An arginine on a loop, with a tyrosine right beside it, marks one edge of our site. The rest is a long helix and a neighboring face of strands, rich in hydrophobic side chains. The target is a C1q domain-containing protein from the mussel Mytilus galloprovincialis.

Here is the target sequence: MTIDSNRRLSELETNKSGRILQHQIYTNNQLMKLQKTYNASLKKIRGAGTLNGEQVVLMAHATFISSNVIQFNDVKLSFGINNLATSKSNGKFVCEKDGTYLVSVSLSIRLTDSDGAFCIQHNGALYSCTESPHGNEWHSYSTTIVMNLKKNDTVWVIHNSSVEKGRYSHFVIIKIY

And here is our starting design, a three-helix minibinder: MSQEEFKKEKIKALYELLEELREAVKKGEPMPDIQAGLIFVSQAIDILMDHFGDDDPDLNELYKEWRKVYKEVKQ

Backbone model:
Amino acid sequence: MTIDSNRRLSELETNKSGRILQHQIYTNNQLMKLQKTYNASLKKIRGAGTLNGEQVVLMAHATFISSNVIQFNDVKLSFGINNLATSKSNGKFVCEKDGTYLVSVSLSIRLTDSDGAFCIQHNGALYSCTESPHGNEWHSYSTTIVMNLKKNDTVWVIHNSSVEKGRYSHFVIIKIY
Amino acid sequence: MSQEEFKKEKIKALYELLEELREAVKKGEPMPDIQAGLIFVSQAIDILMDHFGDDDPDLNELYKEWRKVYKEVKQ
């Protein structure tokens, strides 16, 4: 009885150590992917020749979905936006200054039965769609696009199924010039 | 590596990056680069919170420091 219990405890501890190492490797891989995305974004920003001028930056996390519109109401960072209240009320970014914008969307999605897609809409029209293949696990799907926006234009993201809320799903928009 | 050693290593690197962003503001480095750095640090903290949990006290202190730097940059 005692010998069998000690063997089971040793097997559980070995499995726990293996899972801890695998989890550390996974987290390092996620940080490396983030580093690659960051470096690519810097190259686009610097290639546009942006200086300390008209700054518009928004980074927000998803809070819920309403009528297929993803509500990015948890604003983590913003620069150069005077009225965030409208975006927080309906999930739609409202452009305040004409320009060329970098729009980046990353969604954590789990679709079990059929493939889906999320789309960036510009003034109610589909502008860019990204496929989200089905599977049994949560996966991150992302896109980064360039959009020319005029004052009062709206940009929002639709998806016909749930997304993982909070930091797992985010919206970034940056005025390049 | 132990979980505590792993956490301390990553947190130390992110505190160092935050201090580099403060120095970049003082040196007048391009604001878009500084803003991109703030986004990177925030998203790196999110990845670490996936690993250690939302209520980890060390990560929450790091997040508070990030917010302080963000407010300093935003002025």

Every structure and binding outcome we discuss is a computational estimate, and none has been measured. The binder's second helix runs through the middle of the interface, with the first and third at its flanks. Each round mutates the running best, which to begin with is this starting design.

## Round 1: E29->D/L48->D

Binder E29 sits in a loop without a steady partner, and L48, on helix 2, grazes target T27 and L31. Versus the running best, E29->D/L48->D is predicted to bind far worse. No reliable pose emerges. Putting a charge where a leucine may support the helix bundle is a plausible cause, though the two mutations are not separated.

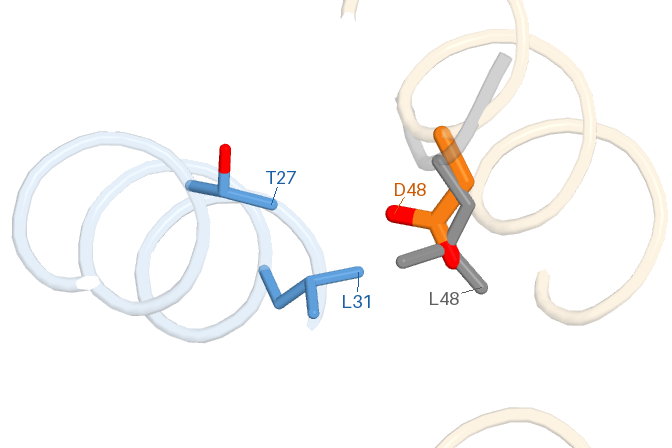
L48->D laid onto the earlier design's pose near target T27 and L31, with the old side chain gray, the new one orange and target residues blue. In every panel, a dashed line is a polar contact in that particular model; some don't hold up in repeat predictions, and the text doesn't count them.

## Round 2: I39->W/W66->Y

Binder I39, on helix 2, rests on target M59, while W66, on helix 3, meets target L77. Compared with the running best, I39->W/W66->Y produces looser predicted binding. The complex cannot be placed with confidence. Tryptophan may crowd the strands, or tyrosine may cover L77 less well.

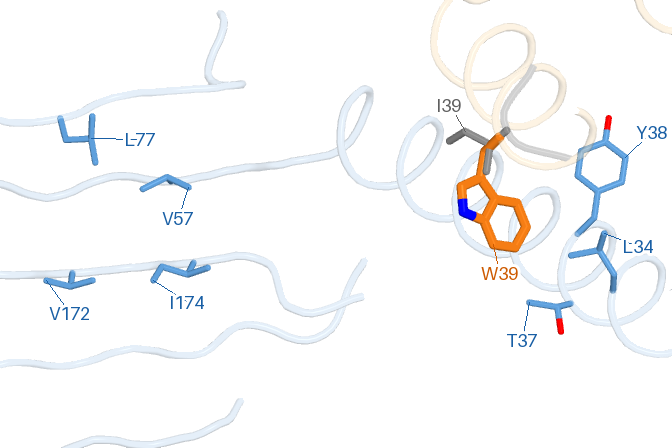
I39->W among target L34, Y38, V57, L77 and I174.

## Round 3: H51->T/Y70->I

Binder H51 lies against H23, Q24 and T27 of the target helix, hydrogen bonding to T27. Binder Y70 covers target L77 and F79 and bonds to the S78 backbone. Carrying H51->T/Y70->I, the binder is greatly impaired in predicted binding relative to the running best. Its pose is uncertain. Shortening side chains on both flanks at once may cost too much contact.

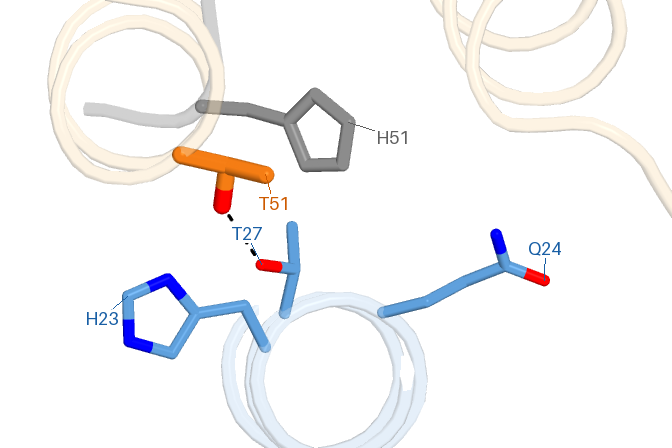
H51->T beside target H23, Q24 and T27.

## Round 4: D50->W/Y63->T

Binder D50 forms a salt bridge with that loop arginine, target R167, and a hydrogen bond with its neighbor Y168. Y63, on binder helix 3, only brushes target K76. The modeled complex suggests that D50->W/Y63->T loosens binding versus the running best. Without a dependable pose, we can only guess that tryptophan is too bulky or that Y63 helps support the fold.

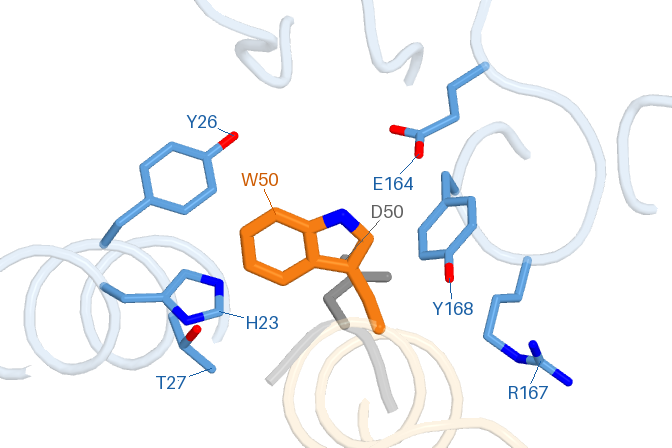
D50->W near target H23, Y26, R167 and Y168.

## Round 5: G37->A/K74->L

Binder G37 just reaches target Y38, and K74, late in helix 3, hydrogen bonds to target S78 and leans on F79. Versus the running best, G37->A/K74->L is predicted to bind about equally well. Alanine now meets Y38, and leucine trades the lysine's partners for target V57. Elsewhere, contacts with target I174 and S104 appear while some with T50 and Q55 go, so gains and losses may cancel. We keep the starting design.

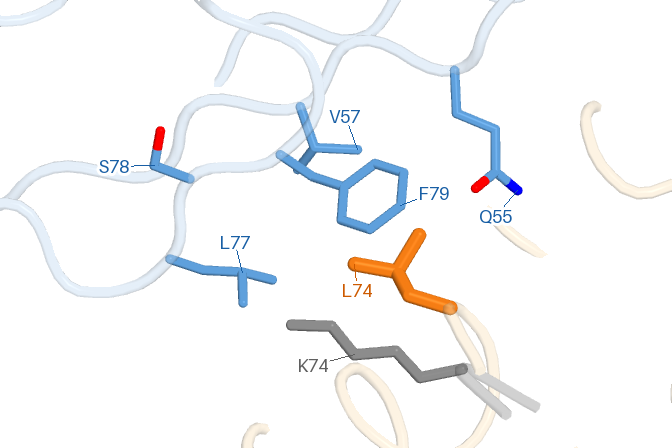
K74->L with target V57, S78 and F79.

## Round 6: Q3->E/D33->L

Binder Q3 touches target I20 and hydrogen bonds to Q24. D33, early in helix 2, makes a salt bridge with target R46. Compared with the running best, Q3->E/D33->L produces much tighter predicted binding and takes its place.

Glutamate keeps the glutamine's contacts. Leucine gives up the salt bridge to nestle against target L42, I45 and R46, while binder P32 shifts onto target I45 and I176, and P30 reaches T50. Burying this greasy patch probably outweighs an exposed ion pair, though the glutamate may contribute too.

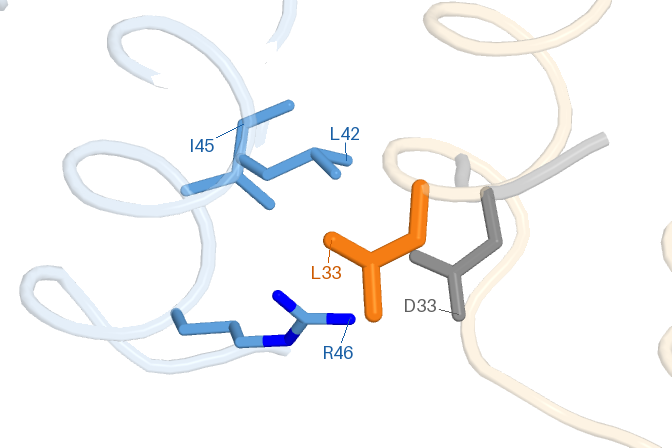
D33->L against target L42, I45 and R46.

## Round 7: S42->L/M49->K

On binder helix 2, S42 has only glancing contact with target M59, as does M49 with target R167. Carrying S42->L/M49->K, the binder is improved in predicted binding, and this becomes the running best. Leucine settles onto M59, while lysine stays peripheral. Binder D46 also gains a salt bridge with R167, and I47 reaches target Y168. Filling the space over the methionine is a likely reason, but the pair shares the credit.

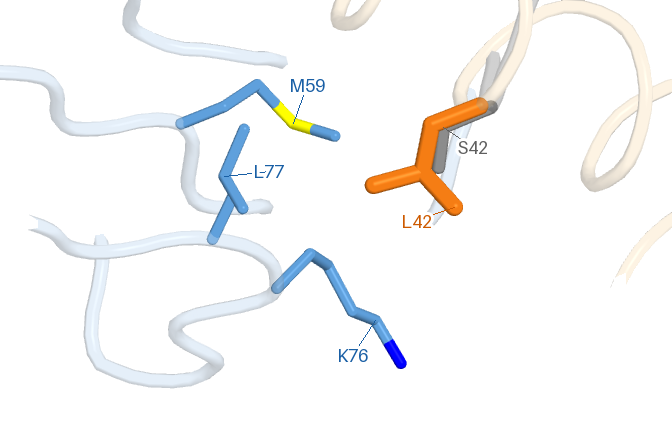
S42->L near target M59, K76 and L77.

## Round 8: F6->I/Q75->G

Binder F6, on helix 1, lies across target Q24, T27 and N28, while the terminal Q75 has no lasting partner. The modeled complex suggests that F6->I/Q75->G greatly loosens binding versus the running best. No convincing pose is found. Suspicion falls on position 6, where isoleucine may not replace a broad ring against the target helix.

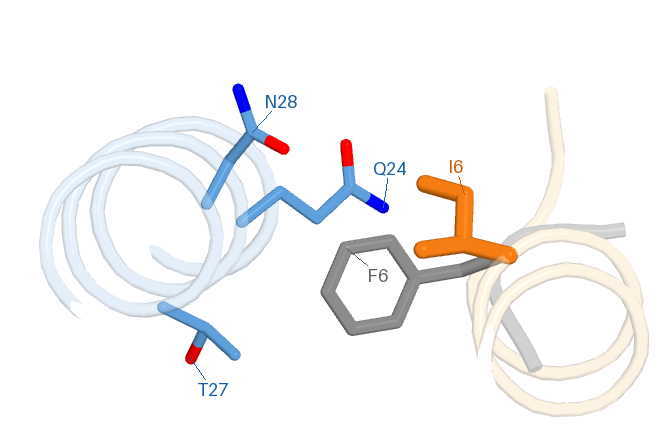
F6->I beside target Q24, T27 and N28.

## Round 9: A36->R/V73->I

Binder A36 tucks against target Y38, and V73, on helix 3, skims target Q55. Versus the running best, A36->R/V73->I is predicted to bind far worse. Yet arginine reaches target Y38, L42, I45 and I174 and bonds to S41, and isoleucine finds F79. Meanwhile, binder P30 and P32 lose their hold on target T50, I45 and I176. A long, charged side chain may be prying this hydrophobic corner open.

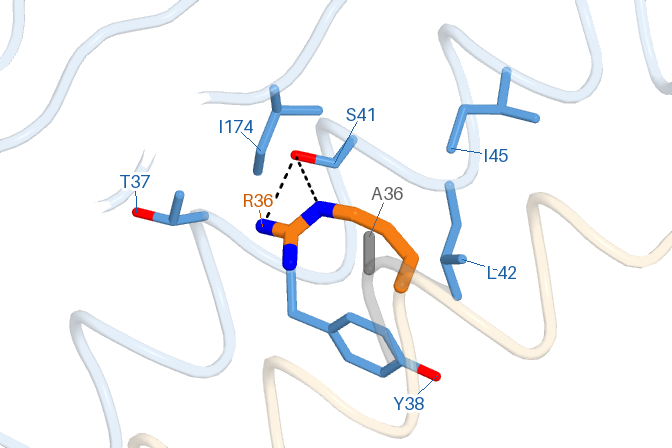
A36->R among target Y38, S41, L42, I45 and I174.

## Round 10: L42->Q/D46->E

Binder L42 sits on target M59, and D46 holds target R167 through a salt bridge and a backbone hydrogen bond. Compared with the running best, L42->Q/D46->E produces much looser predicted binding. Glutamate preserves both bonds and adds target H61, but glutamine hardly engages M59. Binder I39 also leaves target L77, and I47 leaves Y168. Lost hydrophobic packing looks the likelier cause.

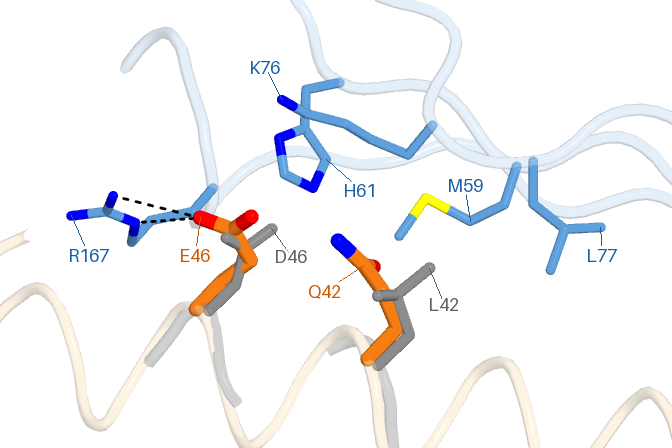
L42->Q/D46->E with target M59, H61 and R167.

## Round 11: L33->I/D46->E

Binder L33 covers target L42, I45 and R46, and D46 pairs with target R167. Carrying L33->I/D46->E, the binder is essentially unchanged in predicted binding, so the running best stands. Isoleucine covers the same patch, and glutamate again holds R167. Since glutamate is tolerated here, the previous round's loss points more firmly to L42->Q.

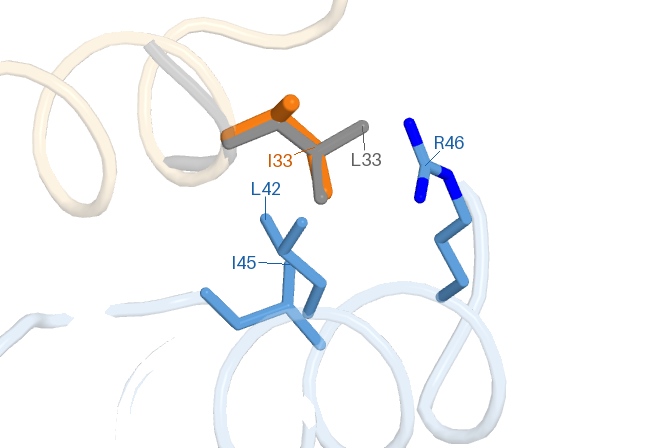
L33->I against target L42, I45 and R46.

## Round 12: S2->Q/Q75->T

These are the binder's ends: S2 grazes target Q24, and Q75 has no steady contact. The modeled complex suggests that S2->Q/Q75->T leaves binding about level with the running best. Neither new side chain finds a firm partner, as we might expect at exposed termini, and neither is kept.

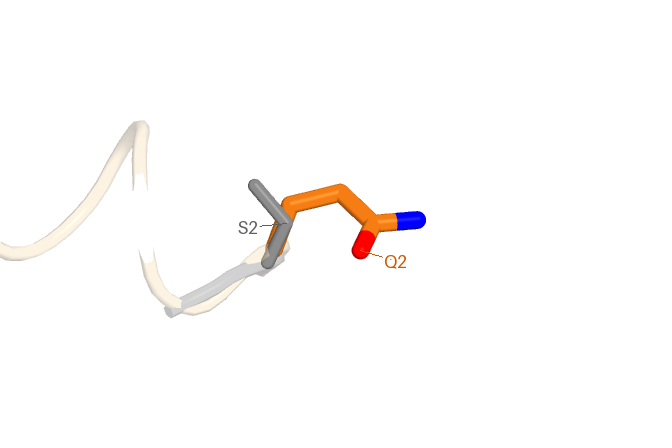
S2->Q, with no target residue close enough to draw.

## Round 13: Q35->D/F40->L

Binder Q35 hydrogen bonds to target Q55 and touches V57, while binder F40 spans target L34, Q35 and Y38. Versus the running best, Q35->D/F40->L is predicted to bind about as well and is set aside. Aspartate loses the hydrogen bond but contacts V57 and I174. Leucine retains L34 and Y38, which may be the packing that matters at position 40.

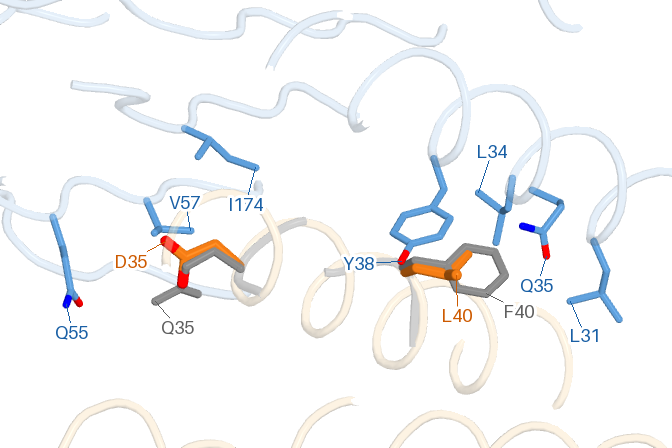
Q35->D/F40->L with target L34, Y38, Q55, V57 and I174.

## Round 14: P32->Q/D46->H

Binder P32 fits against target I45 and I176, and D46 bridges to target R167. Compared with the running best, P32->Q/D46->H produces far looser predicted binding. Glutamine turns to target T50 and the E54 backbone, and histidine scarcely meets R167. A hydrophobic contact and a charge pair vanish together, so either could be responsible.

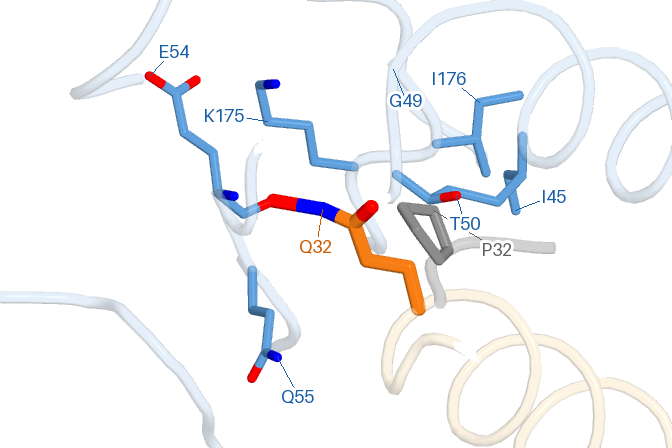
P32->Q near target I45, T50, E54 and I176.

## Round 15: A44->N/H51->R

Binder A44 lightly touches target L31 and L34, and H51 lies along target H23, Q24 and T27. Carrying A44->N/H51->R, the binder is about unchanged in predicted binding, and the running best stays. Asparagine meets L31, and arginine both packs against and hydrogen bonds to H23. Perhaps position 51 needs a reach that arginine has and threonine lacks, though threonine came with a different partner mutation.

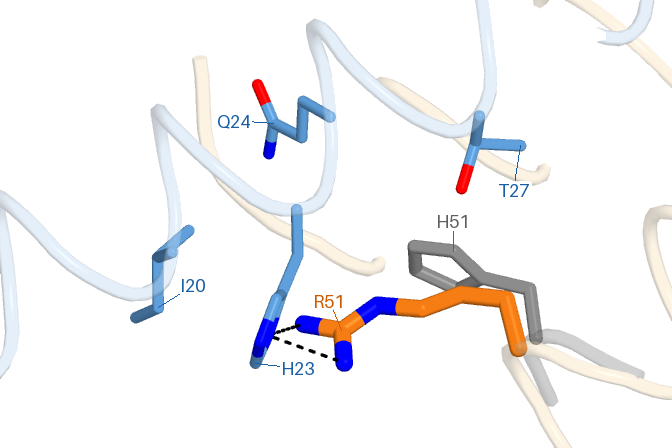
H51->R beside target H23, Q24 and T27.

## Round 16: M1->T/Q35->M

Binder M1 makes a backbone hydrogen bond with target Q24, and binder Q35 contacts target Q55 and V57. The modeled complex suggests that M1->T/Q35->M makes no real difference versus the running best, which we retain. The backbone bond survives the change of side chain, and methionine stays on V57. Once more, the bond to Q55 appears dispensable.

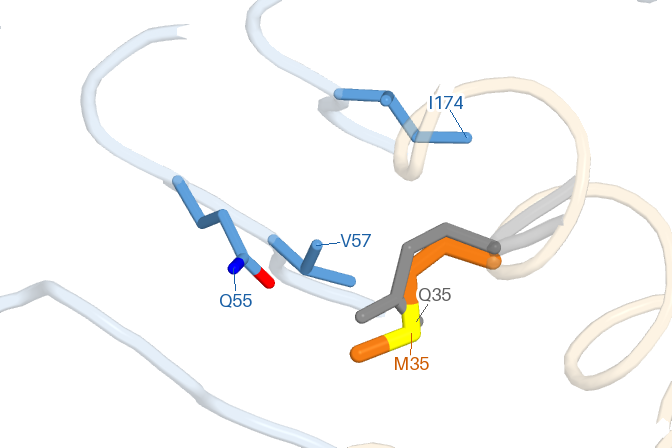
Q35->M with target Q55, V57 and I174.

## Round 17: D50->Y/Y70->V

Binder D50 has its polar bonds to target R167 and Y168, while Y70 now rests only on target L77. Versus the running best, D50->Y/Y70->V is predicted to bind about equally well and is not adopted. Tyrosine packs against both loop residues without those bonds, and valine still reaches L77. So on this design neither the acid nor the ring at 70 seems essential, and their loss alone may not explain rounds 3 and 4.

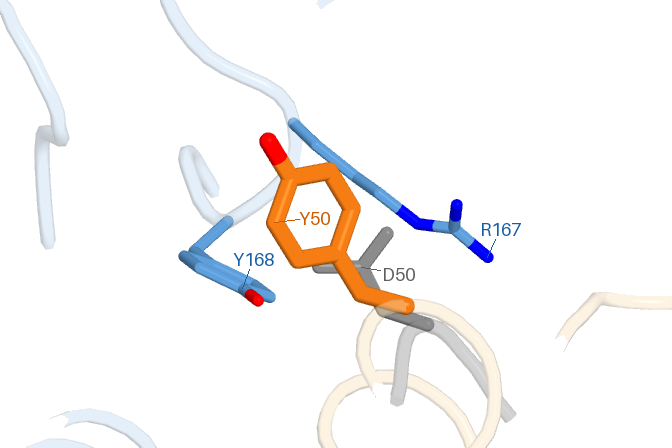
D50->Y against target R167 and Y168.

## Round 18: P30->Y/Y70->F

Binder P30, in the loop before helix 2, touches target T50, and Y70 touches target L77. Compared with the running best, P30->Y/Y70->F produces roughly equivalent predicted binding and is not kept. Phenylalanine holds L77. Tyrosine spreads over target I45 and the G49 to N52 stretch, bonding to the backbones of G49 and I176. The contacts do not explain why this brings no gain.

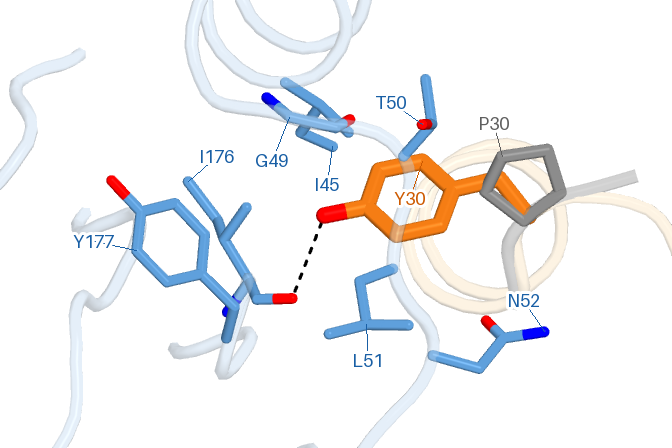
P30->Y among target I45, G49, T50, N52 and I176.

## What this target wants

The overall best comes from round 7. It carries Q3->E/D33->L/S42->L/M49->K and, in a confidently modeled pose, is predicted to bind far better than the start.

Its sequence is: MSEEEFKKEKIKALYELLEELREAVKKGEPMPLIQAGLIFVLQAIDILKDHFGDDDPDLNELYKEWRKVYKEVKQ

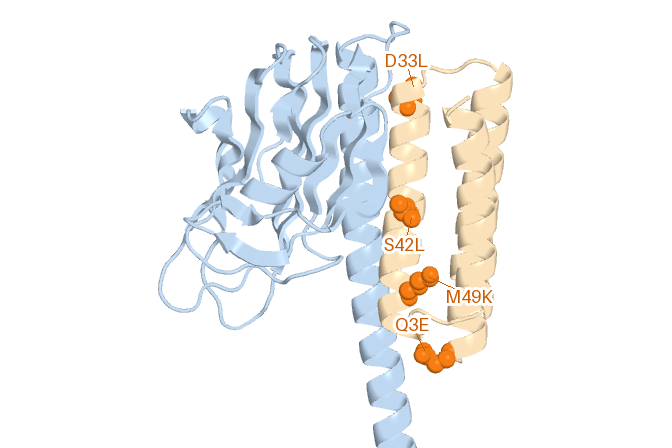
The final complex, with the target pale blue, the binder pale orange and side chains that differ from the start as orange spheres.

The predictions favor hydrophobic packing along binder helix 2: leucine or isoleucine at 33 against target L42 and I45, and leucine at 42 over target M59. They also favor keeping the compact P32 and A36 near target I45 and Y38, I39 on the strands, and phenylalanine or leucine at 40 against the target helix. Binder Q43 and I47 contact target L34 as well, but were never varied.

At the edges, they favor aspartate or glutamate at binder 46 for target R167, phenylalanine at 6, histidine or arginine at 51, and hydrophobic cover for target L77 from 66 and 70. Binder 35 and the termini look permissive, and 50 accepts tyrosine.

Since mutations came in pairs, the warnings are inferences. The predictions argue against polar replacements at binder 32, 42 and 48, bulky ones at 36 and 39, and losing the acid at 46. Extra contacts alone are not enough: what seems to count is fitting the hydrophobic patches without displacing the neighbors.